Side-chain swaps in a nanobody against a bacterial monooxygenase

This site on a bacterial antibiotic biosynthesis monooxygenase mixes oily and aromatic side chains with arginines, histidines and a lysine, mostly on helices. A binder has to cover the nonpolar surface while leaving the neighbouring polar groups either a partner or access to water.

Target sequence: MIVEYIRYSIPEDGRDAFVDAYERAARALAASQHCLTYELSSCDEDPSQYVLRIEWDSSKGHLEGFRRSEHFRAFLPHIQPYVKAIAEMRHYTPTRVAGAGGGHASG

Starting nanobody sequence: EVQLVESGGGLVQPGGSLTLSCAASGFRLGGFAMAWYRQAPGKKRELVAGIDYDGDTAYMDSVKGRFTISRDNAKNSVYLQMNSLRAEDTAVYYCARDFDLGFLPELPVLSWGQGTLVTVSS

Computed backbone of the complex, before any changes:
């Protein structure tokens, strides 16, 4: 599993449209067998900043599976107006430090 | 305020070597693909070499074996080592921030540098 973080810097008058565009684009992420989770978050300290967190099953699943699929071709038009607003994009391998906190306990 | 600033261009004799450097500011190289393009007078801008975040590289056929792209994420910089230079390598060379090494026509270059001139005089 690999975790992708993409940080965007979005001007005030474009933020609602940006979130709407990602809601549409996320349908393609949800359809991909290689995307495990996705989440777009806004930064409380600086409202211009957004972080997309995507869990991919593998780097190969992301780069060779998703990026070469009809799902990516469905995804790209929605986010293409915002690709120049990407300030940071990084990939992380989870360490052994991961888990569910007490708030997620079901029993 | 993303900036890519190229340096290292100049006049060189055929068979000579140059190292081009590209210093990035306003973003971290991180997970982006980075590339060098060139444009000779009267010609279209063409991809010369690219390097993805995992270190995979691609080269145009005419430069394979002569040019080497590399990246240094700690210095936030990209390099192009050019050896065995030929007159047809004369061009303005541009550093580029790219989304994907696949060179797909539907994926635009995200950022361009201002360019550095390389002249190979016979």
């Amino acid at each position: 599993m690999i975790v992708e973080y993409i940080r965007y810097s979005i001007p005030e008058d474009g933020r609602d449209a940006f979130v709407d565009a990602y809601e549409r684009a996320a349908r393609a992420l949800a359809a991909s067998q290689h995307c495990l989770t996705y989440e777009l978050s806004s930064c409380d300290e600086d409202p211009s900043q957004y972080v997309l967190r995507i869990e991919w099953d593998s780097s190969k699943g992301h780069l060779e599976g998703f990026r070469r699929s009809e799902h990516f071709r469905a995804f790209l038009p929605h986010i293409q107006p915002y690709v120049k607003a990407i300030a940071e994009m990084r990939h992380y391998t989870p360490t052994r430090v991961a888990g569910a906190g007490g708030g997620h306990a079901s029993g | 305020e993303v900036q890519l600033v190229e340096s290292g261009g100049g006049l060189v004799q055929p068979g000579g070597s140059l190292t081009l450097s590209c210093a990035a500011s306003g973003f971290r190289l991180g997970g982006f693909a980075m590339a060098w393009y060139r444009q000779a007078p009267g010609k279209k801008r063409e991809l010369v070499a690219g390097i993805d975040y995992d270190g995979d590289t691609a080269y145009m056929d005419s430069v394979k074996g002569r040019f080497t792209i590399s990246r240094d994420n700690a210095k936030n910089s990209v390099y192009l080592q050019m050896n065995s230079l030929r007159a047809e390598d004369t061009a303005v060379y541009y550093c580029a921030r790219d989304f994907d090494l696949g060179f797909l026509p539907e994926l635009p270059v995200l950022s361009w540098g201002q360019g550095t001139l390389v002249t190979v005089s016979s």

The structures and binding effects described here come from prediction, not measurement. Each step makes one or more swaps in the template, the best binder so far. Residues are numbered sequentially along each chain, not by an antibody scheme, and CDR1 to CDR3 are the nanobody's binding loops.

1. If the binder's Asp56 is changed to Ser in CDR2, binding is predicted to be far better. The aspartate has no stable partner, while the serine grazes target Leu63, and binder Tyr53 gains packing against target Ser59 and His62 and a hydrogen bond to the latter. Removing an unpaired charge may let the loop settle closer. Ser56 enters the template.

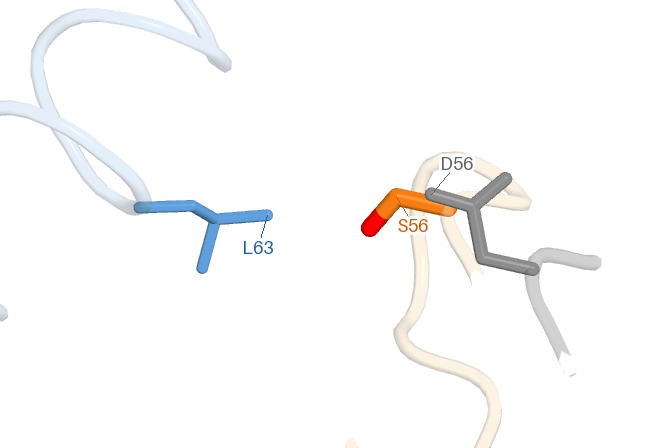
Asp56 to Ser beside target Leu63, with the old side chain gray, the new one orange and target residues blue. Throughout, dashed lines are the polar contacts of just the one model drawn; the text goes by what most predictions agree on, which may be fewer bonds.

2. As a result of Gly31 to Tyr, Tyr53 to Thr and Phe99 to Tyr, one swap in each loop, predicted affinity falls sharply. The binder shifts, and position 31 loses its backbone hydrogen bond with target Met89. Tyr31 takes over target Leu63 and His91 from position 53, whose threonine hydrogen-bonds to target Arg68, while Tyr99 stays against target Phe72. No single swap can be blamed, and none is kept.

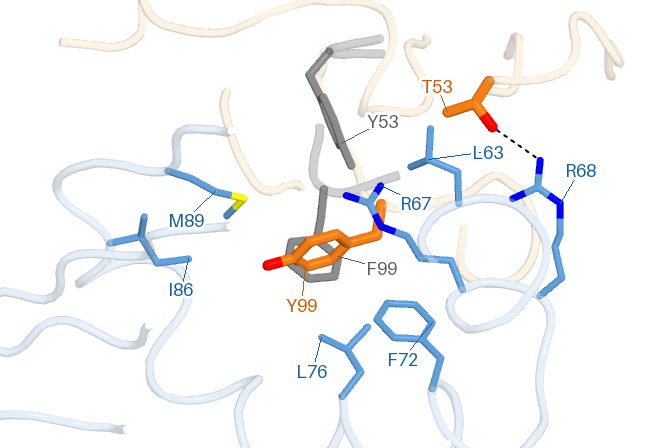
Phe99 to Tyr and Tyr53 to Thr, with target Leu63, Arg67, Arg68 and Phe72.

3. What Gly31 to Arg, Asp54 to Ile and Leu107 to Lys do to modelled binding is weaken it greatly. In the template these positions meet target Met89, Leu63 and Leu76, respectively. The variant cannot be placed reliably, so its contacts are unknown, though added positive charge may suit this arginine-rich site poorly. The template stands.

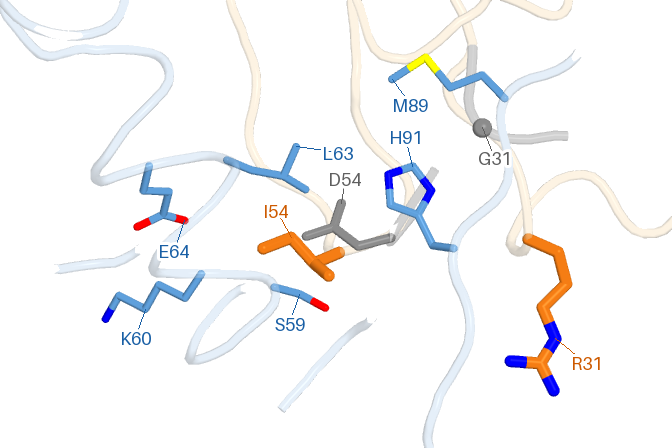
Asp54 to Ile and Gly31 to Arg, with target Ser59, Leu63, Met89 and His91.

4. The computed binding call for Ser56 to Arg is a loss. Where serine only skims target Leu63, arginine lies against target Glu64, and the salt bridge from binder Asp52 to target Arg67 disappears. A long, charged side chain may disturb its neighbours even when an opposite charge is within reach. Ser56 stays.

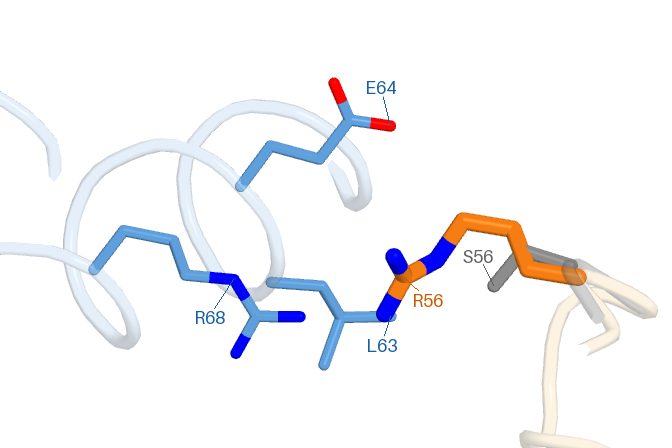
Ser56 to Arg, with target Leu63, Glu64 and Arg68.

5. Gly31 to Val, Ser56 to Met and Phe99 to Asp are expected to render the binder far less potent at binding than the template. No dependable complex emerges. Plausibly, aspartate is a poor substitute for a ring resting on target Phe72, or branched valine hinders the backbone pairing with target Met89. All three swaps are dropped.

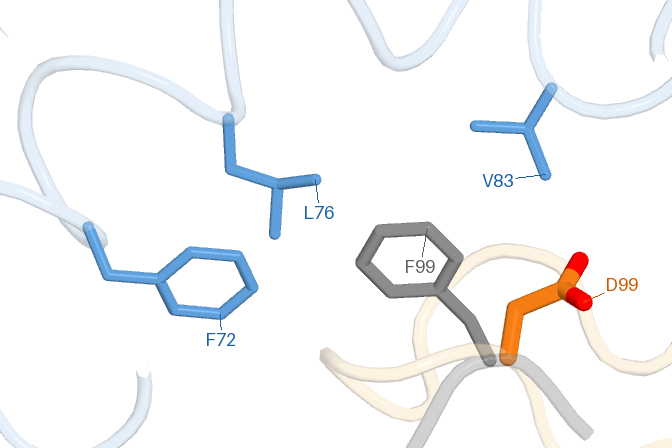
Phe99 to Asp, with the variant laid onto the earlier design's pose near target Phe72, Leu76 and Val83.

6. Predicted binding strength for the Tyr53 to Ala variant is far lower than for the template. This CDR2 tyrosine lies against target Ser59, His62, Leu63 and His91 and hydrogen-bonds to His62. With only a methyl group left, the binder has no well-defined placement, which suggests that the ring is an anchor. Tyr53 is retained.

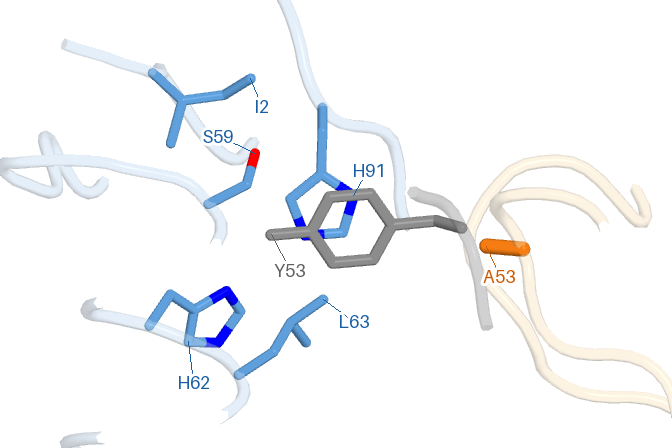
Tyr53 to Ala, with target Ser59, His62, Leu63 and His91.

7. If Arg28 is changed to Thr in CDR1, binding is expected to be comparable. The arginine sits near the like charge of target Arg90, which threonine merely brushes. The repulsion may cost little to begin with, since water screens exposed charges. The template keeps Arg28.

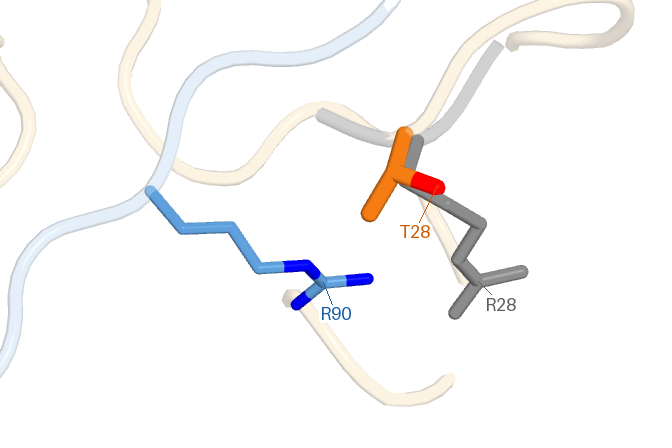
Arg28 to Thr beside target Arg90.

8. As a result of Gly30 to Arg, Phe99 to Glu and Pro108 to Ile, computed affinity drops steeply. The original residues graze target Met89, rest on target Phe72 and lean on target Gln80, respectively, but the variant's placement is too uncertain to read. An acid facing nonpolar surface at position 99 is one possible cause, though it is not isolated. The template is unchanged.

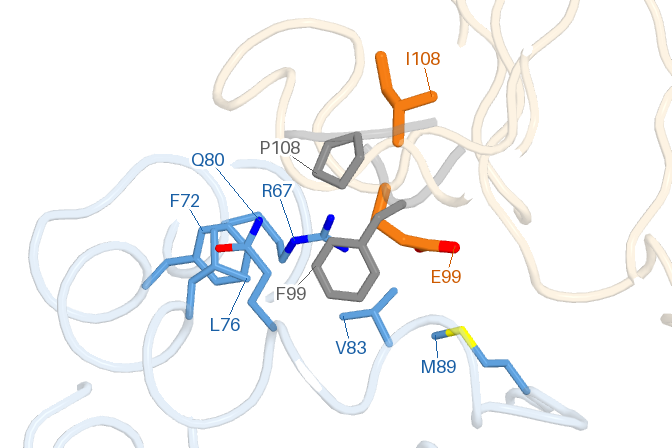
Phe99 to Glu and Pro108 to Ile, with target Arg67, Phe72, Gln80 and Val83.

9. What Phe103 to Gln in CDR3 does to predicted binding is strengthen it. The ring's contact with target Arg68 goes, and glutamine finds no lasting partner. Elsewhere, binder Leu110 gains a backbone hydrogen bond to target Lys84, while binder Asp52 loses its salt bridge to target Arg67. The local contacts do not explain the gain, which may come from the loop resettling. Gln103 is carried forward.

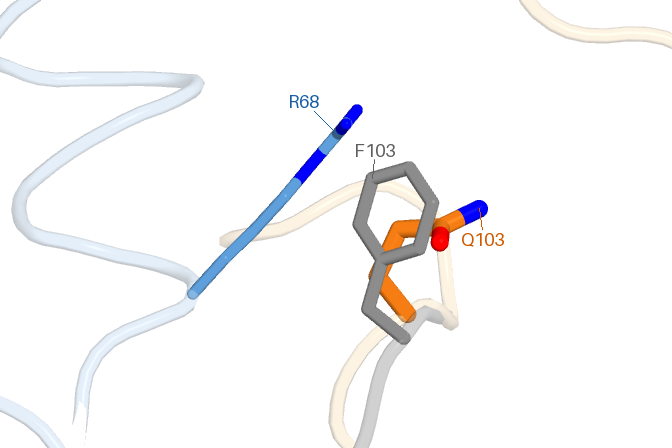
Phe103 to Gln beside target Arg68.

10. The modelled binding call for Gly31 to Tyr, on its own, is a loss. Tyrosine reaches target Leu63 and His91 and makes a backbone hydrogen bond to target Arg67, but the pairing with target Met89 breaks. The binder shifts, and its Phe32 leaves target Ile86. Glycine probably lets CDR1 approach the target strand in a way that added bulk prevents. Gly31 remains.

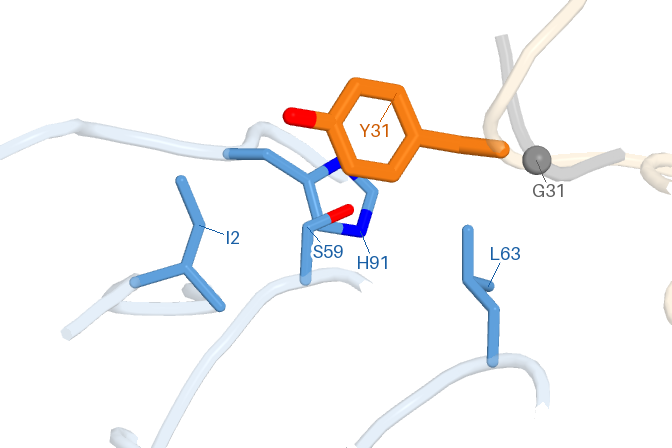
Gly31 to Tyr, with the old binder laid onto the new pose near target Ser59, Leu63 and His91.

11. Phe99 to Trp in CDR3 is predicted to make the binder less potent at binding. The larger ring keeps target Phe72 and reaches target Val83, but stops packing against target Arg67, although the backbone hydrogen bond there survives. Binder Leu110 also loses its bond to target Lys84, so the extra bulk may displace the loop. The swap is not kept.

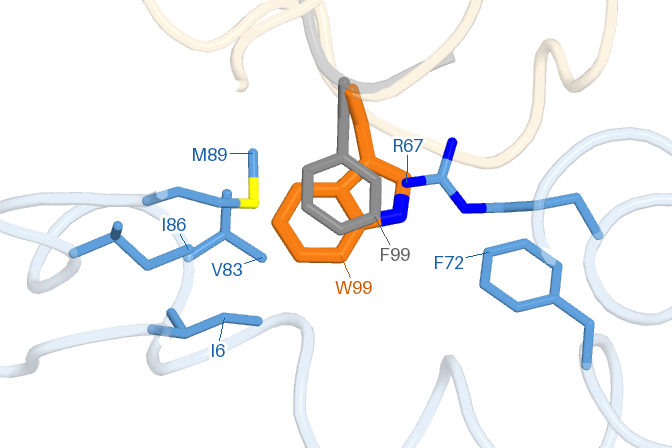
Phe99 to Trp, with target Arg67, Phe72, Val83 and Met89.

12. Computed binding strength for the variant with Tyr53 to Leu, Asp54 to Ile and Asp100 to Glu is far lower than for the template. Leu53 keeps target Leu63 and His91 but loses Ser59 and His62, and Ile54 also lets go of Ser59. Glu100 turns a faint contact with target Arg67 into a salt bridge, which apparently cannot offset the losses. The template stands.

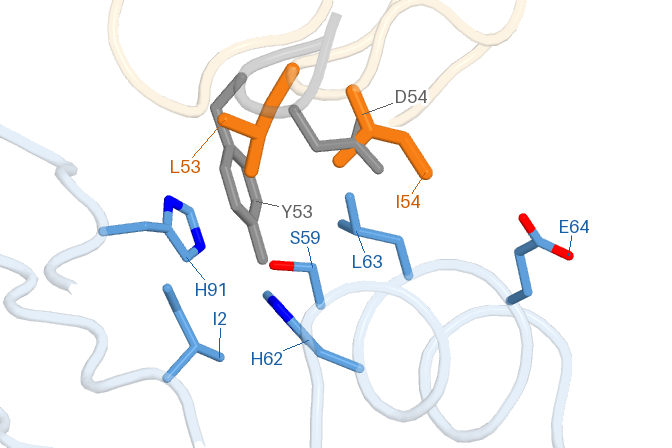
Tyr53 to Leu and Asp54 to Ile, with target Ser59, His62, Leu63 and His91.

13. If Phe32 is changed to His in CDR1, modelled binding is about the same. Phenylalanine covers target Ile86, Glu88 and Met89, whereas the smaller, more polar ring keeps only Met89, and the bond to target Lys84 is lost. New packing of binder Phe99 against target Val83 and binder Leu107 against target Gln80 may compensate. Phe32 stays.

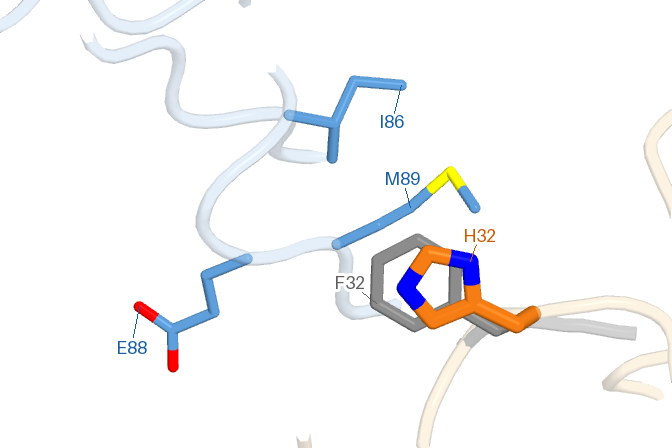
Phe32 to His, with target Ile86, Glu88 and Met89.

14. As a result of Phe99 to Leu, Pro108 to Gly and Leu110 to Val, all in CDR3, predicted affinity increases. Leu99 lies against target Val83 instead of Phe72 and keeps its backbone bond to target Arg67. Gly108 grazes target Leu76 rather than Gln80, and Val110 packs against target Lys84 as well as Val83. The salt bridge from binder Asp52 returns, and binder Asp100 meets target Phe72. Smaller residues may seat the loop better, but the credit belongs to the set, and all three enter the template.

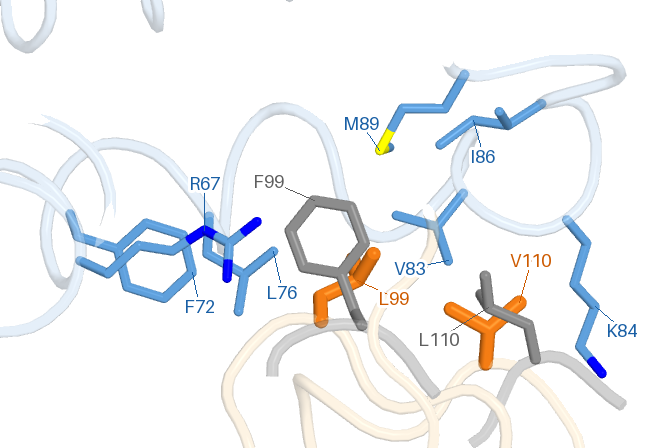
Phe99 to Leu and Leu110 to Val, with target Arg67, Phe72, Val83 and Lys84.

15. What Tyr53 to Ser does to computed binding is weaken it severely. Serine hardly reaches target Leu63 and His91 and loses Ser59 and His62 altogether, while binder Val110 loses its backbone bond to target Lys84. A hydroxyl seems of little use without the ring that positions it and fills the space. Tyr53 is retained.

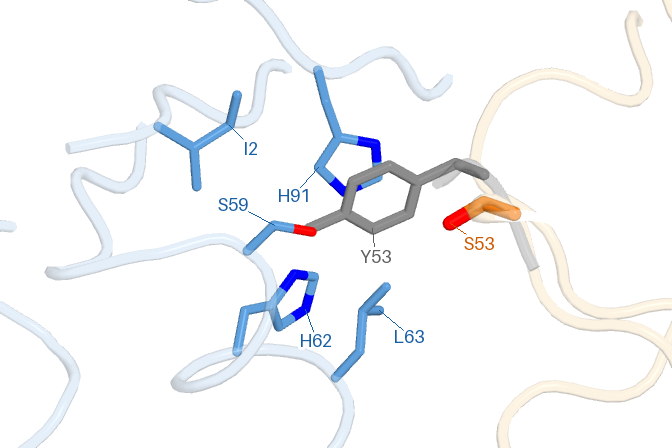
Tyr53 to Ser, with target Ser59, His62, Leu63 and His91.

16. The predicted binding call for Gln103 to Gly is a loss. In the current template, glutamine hydrogen-bonds to the backbone of target Arg67 and lies along target Arg68. Glycine does neither and only skims target Arg73, suggesting that this version of the loop benefits from a side chain here. The swap is dropped.

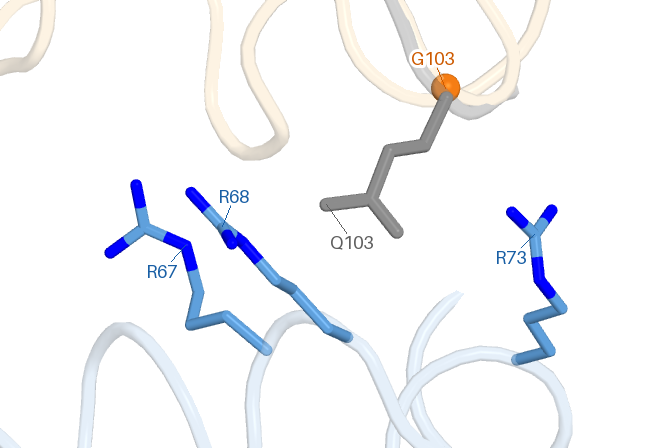
Gln103 to Gly, with target Arg67, Arg68 and Arg73.

17. Gln103 to Phe is expected to render the binder more potent at binding than the template. The ring gives up glutamine's hydrogen bond but rests against target Phe72 as well as Arg68. Binder Leu104 also gains target Phe72, and binder Leu107 gains target Pro77. This reverses step 9, probably because the swaps of step 14 change how the loop presents the ring. Phe103 rejoins the template.

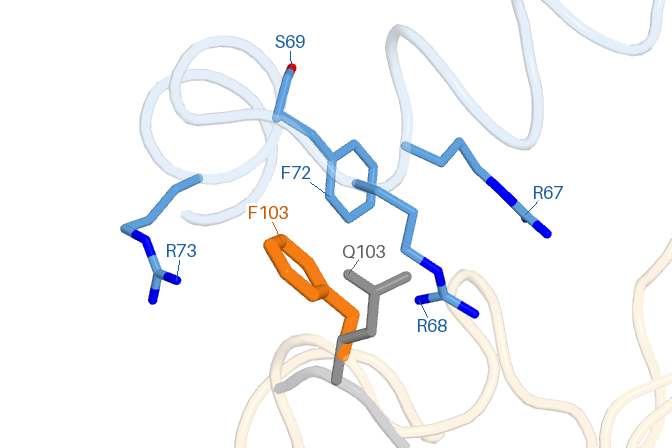
Gln103 to Phe, with target Arg67, Arg68, Phe72 and Arg73.

18. Modelled binding strength for the Leu101 to Gln variant is far lower than for the template. Either residue makes only glancing contact with target Arg68, so direct contacts do not explain the drop. However, binder Phe103 moves from target Phe72 to Arg73, and binder Leu107 loses target Pro77 and Gln80. The leucine may support the shape of CDR3, and it stays.

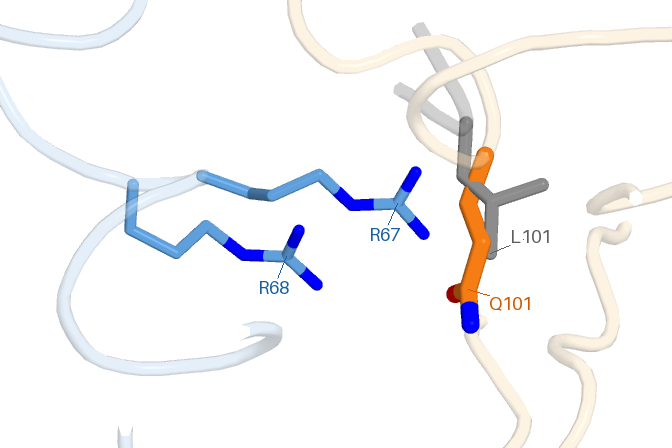
Leu101 to Gln, with target Arg67 and Arg68.

19. If Tyr53 is changed to Leu on its own, binding is predicted to be poorer. Leucine still covers target Leu63 and His91, but the contacts with target Ser59 and His62 vanish, as does the bond from binder Gly31 to target Met89. Nonpolar bulk appears to do only part of tyrosine's job. The template keeps Tyr53.

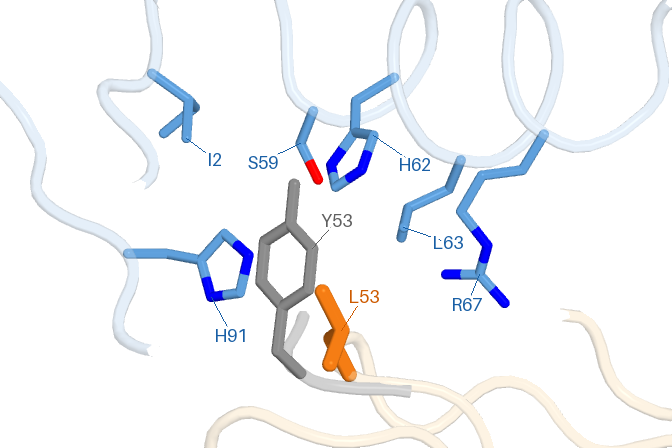
Tyr53 to Leu, with target Ser59, His62, Leu63 and His91.

The best design of the series is the template from step 17, predicted to bind far better than the start. It carries Asp56 to Ser, Phe99 to Leu, Pro108 to Gly and Leu110 to Val.

Final sequence: EVQLVESGGGLVQPGGSLTLSCAASGFRLGGFAMAWYRQAPGKKRELVAGIDYDGSTAYMDSVKGRFTISRDNAKNSVYLQMNSLRAEDTAVYYCARDLDLGFLPELGVVSWGQGTLVTVSS

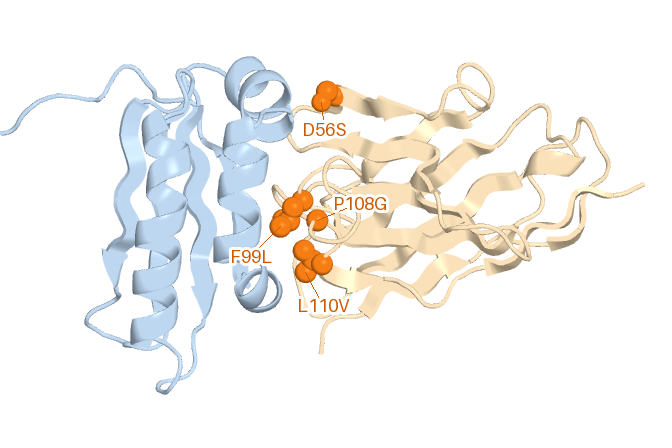
The whole final complex, with the target pale blue, the binder pale orange and side chains that differ from the start as orange spheres.

In CDR2, the predictions favor tyrosine at binder position 53, with its ring against target Leu63 and His91 and a hydrogen bond to target His62. They also favor a small, neutral residue at 56, while Asp52 pairs with target Arg67 in the best design. In CDR1 they favor glycine at 31, whose backbone pairs with target Met89, and tolerate threonine at 28 or histidine at 32.

In CDR3, the predictions favor a largely nonpolar face against the target surface from Phe72 to Val83. Leu99, Gly108 and Val110 come as a set, Leu104 and Leu107 cover target Leu76, and Leu101 matters despite its slight contact. Phenylalanine is preferred to glutamine at 103 only with that set in place. The changes to avoid are shrinking Tyr53, adding bulk at 31, and placing arginine at 56, tryptophan at 99, glutamine at 101 or glycine at 103. Acids at 99 are also suspect, although they appear only alongside other swaps.